Client: My target is a DUF5953 family protein from Archangiaceae: MTATSRSLSLVAYAPALTRDDGRPLTIVHGMERAFPGLHLGWMISEEGQRIPLQERDAFVSRERKDGGFPLLRNGDDRFRVTVTGWERPAGTSPGGQAQFEVHANLPLNVGGMAAADVLEAVGEGARAFWGHVDPGGRSTP

My starting nanobody is: QVQLVESGGGLVQAGGSLRLSCAASGSINPLARWGWYRQAPGKQRELVAAIDHLGYADYADSVKGRFTLSRDNAKNTVYLQMNSLKPEDTAVYYCNVRGDDIYWGQGTQVTVSS

Here is the predicted structure of the unmutated complex.
Amino acid sequence: MTATSRSLSLVAYAPALTRDDGRPLTIVHGMERAFPGLHLGWMISEEGQRIPLQERDAFVSRERKDGGFPLLRNGDDRFRVTVTGWERPAGTSPGGQAQFEVHANLPLNVGGMAAADVLEAVGEGARAFWGHVDPGGRSTP
Amino acid sequence: QVQLVESGGGLVQAGGSLRLSCAASGSINPLARWGWYRQAPGKQRELVAAIDHLGYADYADSVKGRFTLSRDNAKNTVYLQMNSLKPEDTAVYYCNVRGDDIYWGQGTQVTVSS
Repeated sequence: MTATSRSLSLVAYAPALTRDDGRPLTIVHGMERAFPGLHLGWMISEEGQRIPLQERDAFVSRERKDGGFPLLRNGDDRFRVTVTGWERPAGTSPGGQAQFEVHANLPLNVGGMAAADVLEAVGEGARAFWGHVDPGGRSTP
Repeated sequence: QVQLVESGGGLVQAGGSLRLSCAASGSINPLARWGWYRQAPGKQRELVAAIDHLGYADYADSVKGRFTLSRDNAKNTVYLQMNSLKPEDTAVYYCNVRGDDIYWGQGTQVTVSS
């Protein structure tokens, strides 16, 4: 049984991502500024492995796999923080508009004010117009 | 660890139909995005369809109108209904879940003969 079974999840909805969009890097920097000691310097590979990023800022600014940015995380397995995003093209959704979705996850044990500051930084960095926070992002027994 | 189990692949004549299923064997972040990707030999893996936690689905242009992605929240399962199949749909189809982690199924072969 791992010690990190509880988390807080955010989905933020924002205007569609553009080719030279700076918002992914703004989100990452905002999260790091909001929580001293947080460094989102790793990505999760397709095989689920934590891979350190060389030149993290440049990578985040340019990598647009599947219309979004990679699943980033910090280096601490006890206080796992993740962020990712993808573009949802205009389509059959009730909203009908192309959107940029940002998903962030924090451990519940990070503290309420710190969690709120990080989630606010995500929303501000994304220029989100709507969002949902789920305090049971991963279920607990 | 979460495991994704695909089923429903096989050999089918052009114009036919298949329904793929993907079930998770563990706890999945309820806000996660579920999707189907495919990879033909010698080609890059490409997104076929994805569905979000609200039930809104996106499709690759090449499959719009022919494929329908749906989910069954109670069974922790997504389905890809593939109609009007063409030989160019031949590929290994992979289920994917993304959220606070990334999970892939082992893949199921779809072969469409002319």

Where do they meet?

Consultant: On the target's strands and neighboring loops, around V11, W86 and N105. Numbering is sequential along each chain, not by antibody convention. All structures and binding changes here are computed predictions, not observations.

Client: Binder R98 in CDR3 forms salt bridges with target E46 and D66; binder Y103 has no steady partner. Does R98S with Y103S at least match the start?

Consultant: No, it is predicted to fall far short, with no reliable pose. Losing arginine's contacts is the likelier cause.

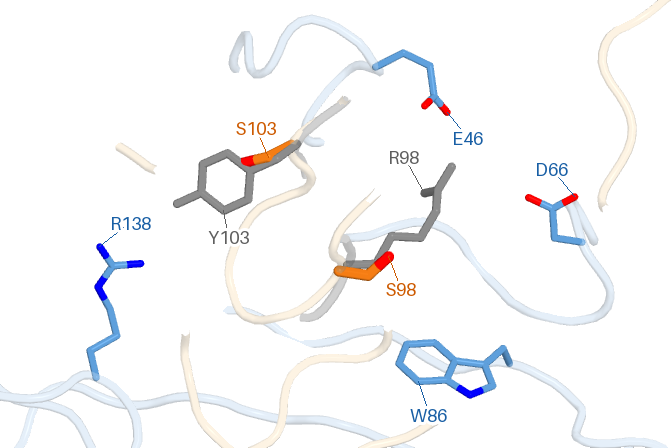
R98S and Y103S overlaid on the earlier pose near target E46, D66 and W86, with old side chains gray, new ones orange and target residues blue. Throughout, dashed lines are the polar contacts of just the one model drawn; some don't hold up in repeat predictions, and the text doesn't count them.

Client: Binder D52 in CDR2 pairs with target R88 but lies near like-charged E101. How would D52S with Y103H shift binding?

Consultant: Probably very little. Neither new residue makes steady contact; perhaps the lost attraction and relieved repulsion cancel. The start remains the running best.

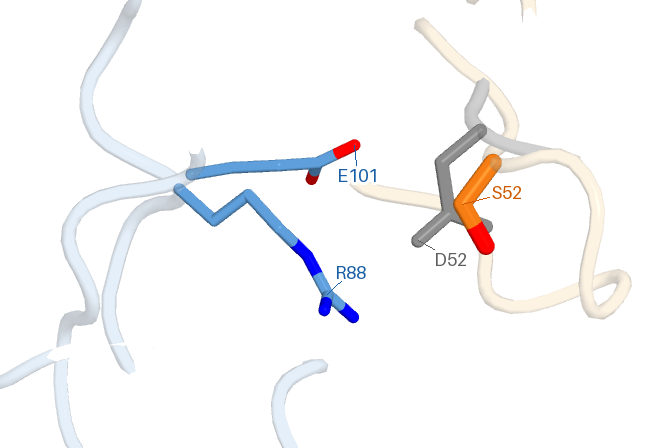
D52S beside target R88 and E101.

Client: Binder S27 lacks steady contacts, while H53 touches target V11 and hydrogen-bonds to Y13. Do S27V and H53K make a stronger partner?

Consultant: No, a weaker one is predicted. Valine reaches target G137 and lysine meets H132, which may not repay the histidine's lost contacts.

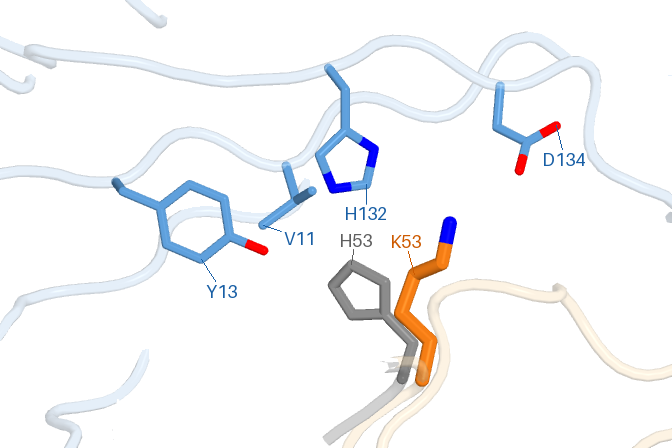
H53K among target V11, Y13 and H132.

Client: Binder D58 rests against target P89, and binder G99 grazes L71, T84 and N105. Does D58G with G99Q hold level?

Consultant: No, the prediction is far worse, without a dependable pose. Glutamine may crowd a space that suits glycine, though either replacement could be responsible.

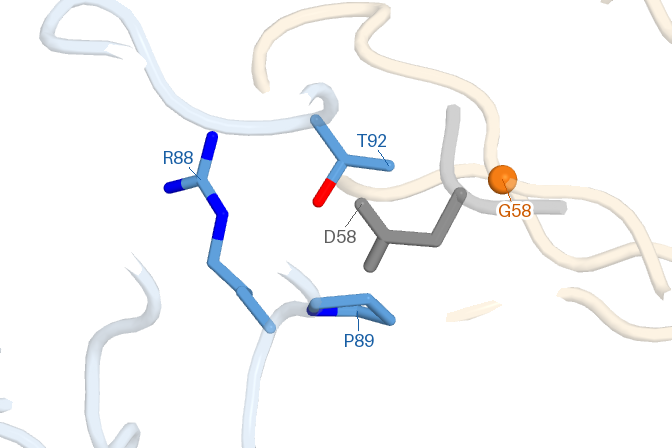
D58G near target R88, P89 and T92.

Client: Binder D100 touches target N105 and hydrogen-bonds through its backbone to R80. What would D100I do, alongside R98K at the salt-bridging arginine?

Consultant: Binding would likely weaken sharply, and no clear pose emerges. Keeping a positive charge at 98 is apparently insufficient in this pairing.

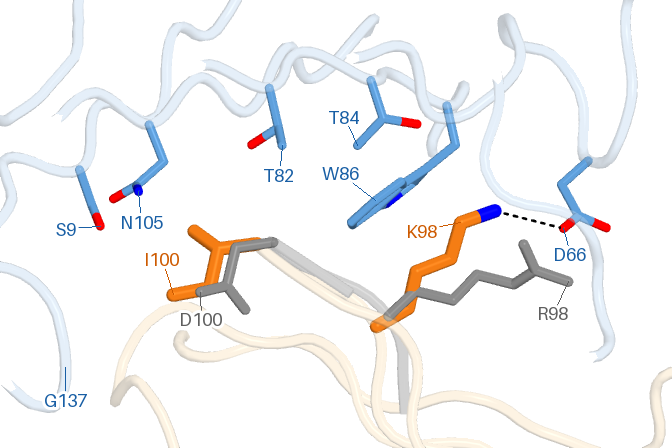
D100I and R98K near target D66, W86 and N105.

Client: Binder L54 just brushes target Y13. Is the L54F candidate a stronger partner?

Consultant: No, it is modelled as equivalent, so it isn't kept. The ring lies against target Y13, P94 and W130, but those extra contacts bring no evident benefit.

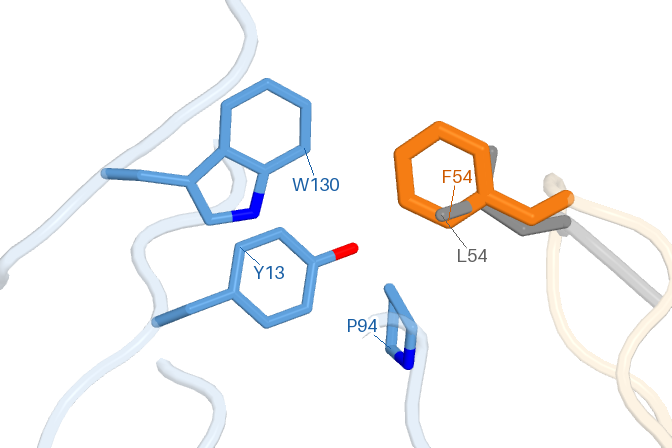
L54F with target Y13, P94 and W130.

Client: Binder D100 holds target R80 by its backbone, and binder D101 by a salt bridge. Does D100E with D101S match the running best?

Consultant: No, it is expected to fall far below, and its placement is uncertain. Changing both neighbors may unsettle CDR3.

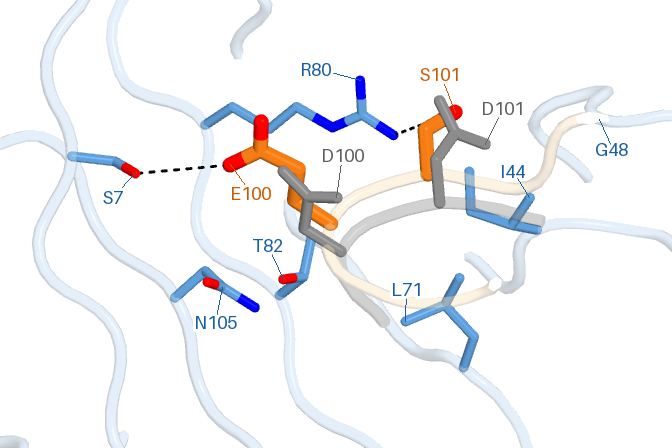
D100E and D101S near target R80, T82 and N105.

Client: Back to binder D52, near target R88 and E101. How would binding respond to D52Y?

Consultant: It would probably strengthen, making this the running best. Tyrosine lies against target W86 and R88, and binder R33 gains a salt bridge to target D66. Since serine also removes the charge without helping, aromatic packing is the likely benefit.

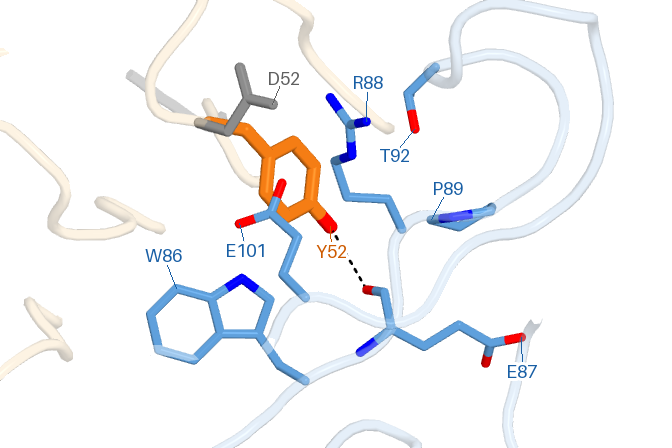
D52Y beside target W86, R88 and E101.

Client: With Y52 in place, binder G99 skims target L71, T84, W86 and N105. Does G99K give a stronger partner?

Consultant: No, a far weaker one is predicted, with no trustworthy pose. As with glutamine, a long side chain probably lacks room, or the loop needs glycine's flexibility.

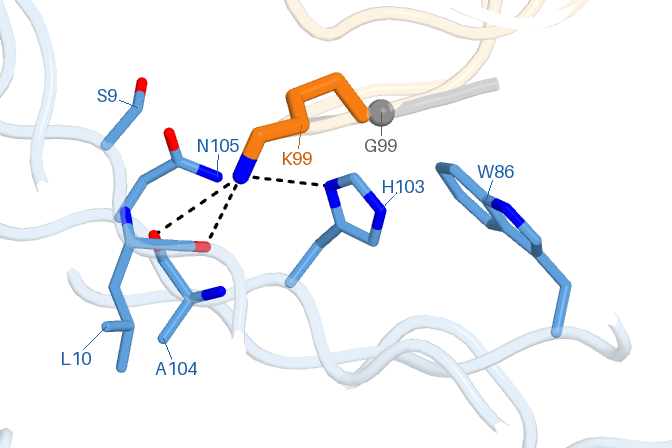
G99K near target W86, H103 and N105.

Client: Binder R33 in CDR1 pairs with target D66 and touches W86; binder Y56 touches T92. Does R33I with Y56F clear the bar?

Consultant: No, it is computed to miss widely. Isoleucine meets target W86 and H103, and phenylalanine meets R88. The missing D66 salt bridge is a plausible cause, though not an isolated one.

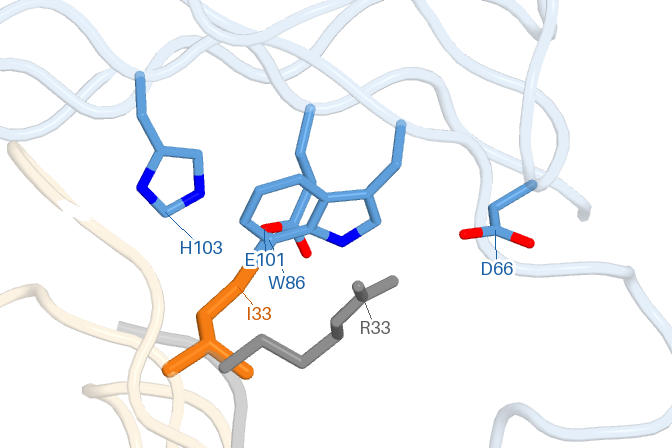
R33I beside target D66, W86 and H103.

Client: Binder R98 now touches target W86 and hydrogen-bonds to T84 and the F69 backbone; binder D100 still contacts R80 and N105. How would R98E with D100G shift binding?

Consultant: It would likely weaken greatly, leaving no credible pose. Glutamate may repel target E46 and D66, while glycine may loosen the loop.

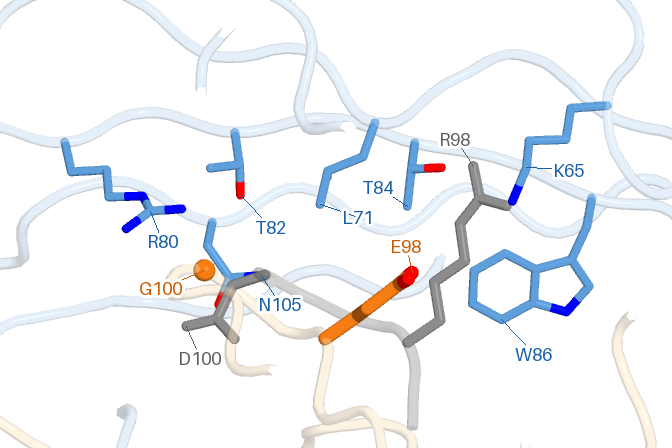
R98E and D100G near target R80, T84 and W86.

Client: Binder L31 sits against target S9, V11 and D134. Does L31H, with D100S at that R80 contact, make a stronger partner?

Consultant: No, a much weaker one is expected. Histidine hydrogen-bonds to target Y13, and serine's backbone bonds to T82 instead of R80. Binder N29 loses its bond to N105 and binder R33 its bridge to D66, which may outweigh the gains.

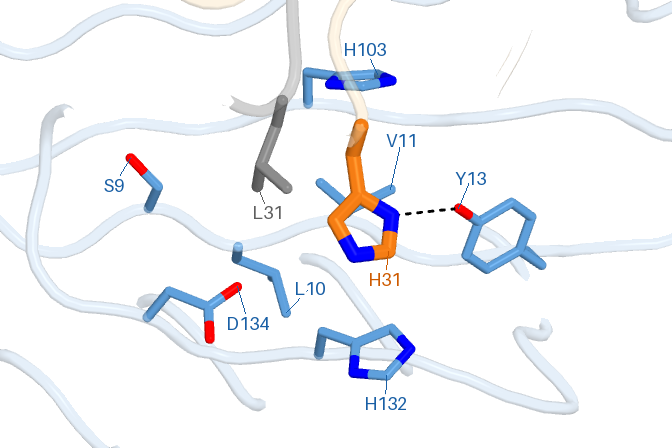
L31H among target V11, Y13 and H132.

Client: Take that leucine again, plus binder D58, which touches target P89 and T92. Is L31N with D58H at least as good as the running best?

Consultant: Yes, it is predicted to surpass it, and both replacements carry forward. Asparagine hydrogen-bonds to target S9 and D134 while still touching V11, which seems to suit this partly polar patch. Histidine keeps the P89 and T92 contacts. Either could supply the gain.

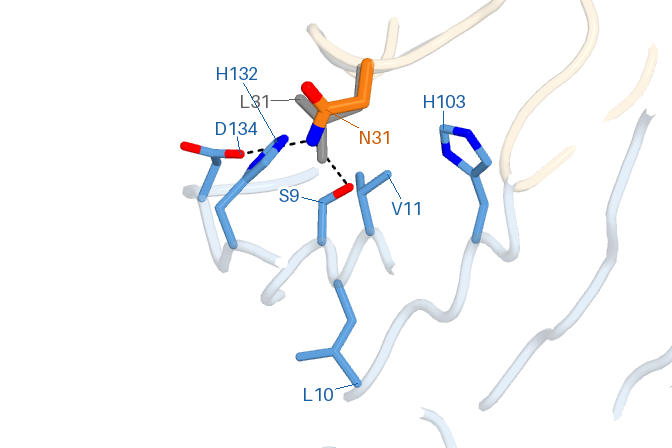
L31N beside target S9, V11 and D134.

Client: Binder Y52 now touches target W86, R88, P89 and T92, while binder R98 contacts D66 and W86. What would Y52R with R98N do?

Consultant: Binding would probably drop steeply, and the pose is unresolved. Arginine may repel target R88, and asparagine cannot keep the D66 salt bridge.

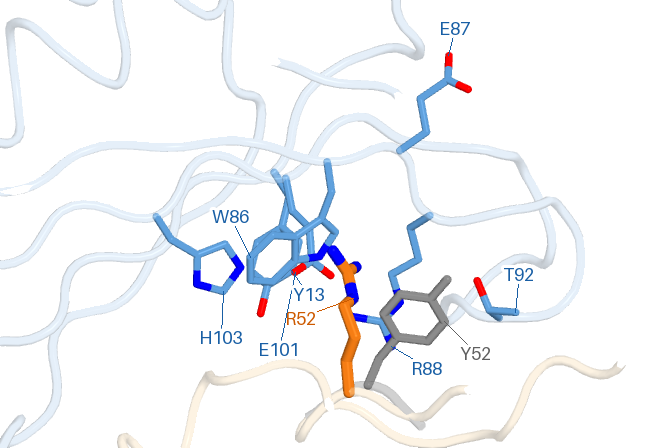
Y52R overlaid on the earlier pose near target W86, R88 and T92.

Client: Binder Y56 lies along target T92, S93 and P94, and binder D101 pairs with R80. Do Y56E and D101N give a stronger partner?

Consultant: Yes, a stronger one is predicted, and it becomes the running best. Binder E56 bonds backbone to backbone with target T92, and binder L54's backbone bonds to R88. The asparagine only grazes I44, L71 and R80. With the salt bridges to R80 gone, the contacts don't readily explain the gain.

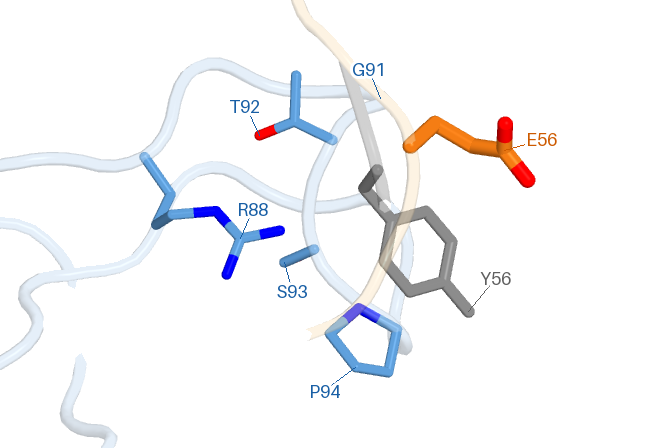
Y56E along target R88, T92 and P94.

Client: Binder N31 bonds to target S9 and D134, while binder H53 now only brushes Y13 and H132. Does N31L with H53F measure up?

Consultant: Yes, it is modelled as a match, but isn't kept. Leucine spreads over target S9, L10, V11, H132 and D134, and phenylalanine meets V11 and H132. Packing may substitute for the hydrogen bonds.

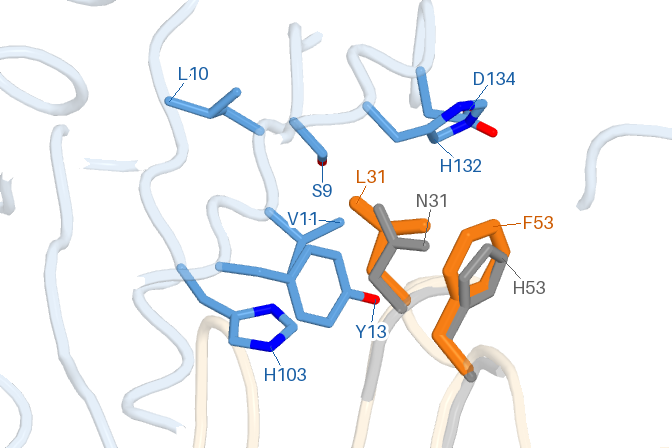
N31L and H53F near target S9, V11, H132 and D134.

Client: Binder E56 has that backbone bond to target T92. How would reverting it, E56Y, shift binding?

Consultant: It would probably not shift, so E56 stays. Tyrosine rests against T92 instead. This suggests that D101N accounts for the earlier pair's gain.

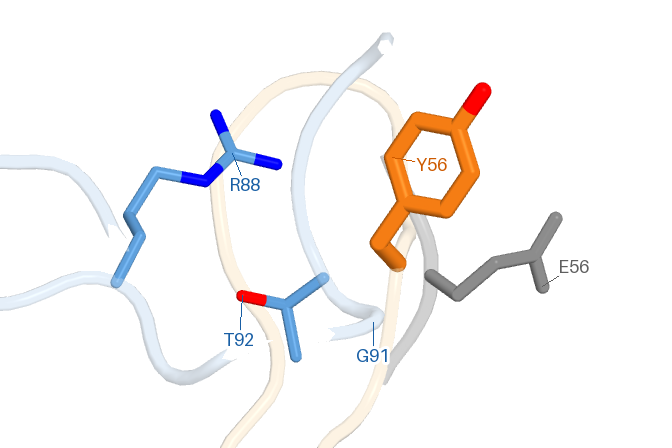
E56Y beside target R88, G91 and T92.

Client: Which candidate is best overall?

Consultant: The one carrying L31N, D52Y, Y56E, D58H and D101N. It is predicted to bind far better than the start, with a confidently modelled interface: QVQLVESGGGLVQAGGSLRLSCAASGSINPNARWGWYRQAPGKQRELVAAIYHLGEAHYADSVKGRFTLSRDNAKNTVYLQMNSLKPEDTAVYYCNVRGDNIYWGQGTQVTVSS

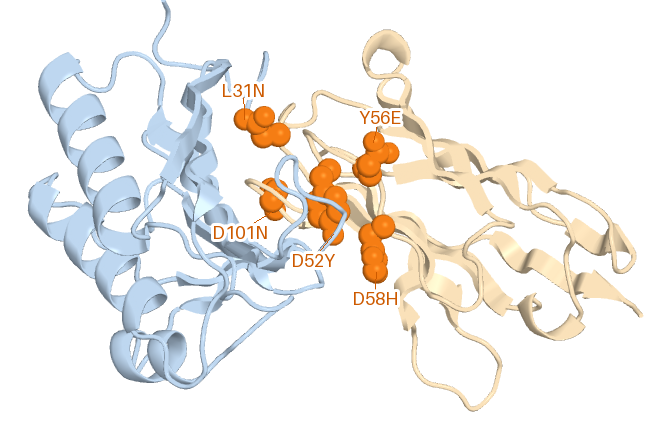
The whole complex, with the target pale blue, the binder pale orange and side chains changed from the start as orange spheres.

Client: What does this target want from a binder?

Consultant: The predictions favor binder arginines at 33 and 98 facing target D66 and W86, glycine at 99, and tyrosine at 52 against target R88. They favor aspartate at 100, though it changes only in pairs, as do the arginines. Neutral asparagine appears preferable to aspartate at 101. Binder N31 and H58 help as a pair, and position 56 accepts glutamate or tyrosine.

Binder N29 bonds to target S9 and N105, and binder I102 and W104 cover the area around target E46, but alternatives there are untested. The predictions argue against long side chains at 99, and against combinations that replace binder R33, R98 or D100.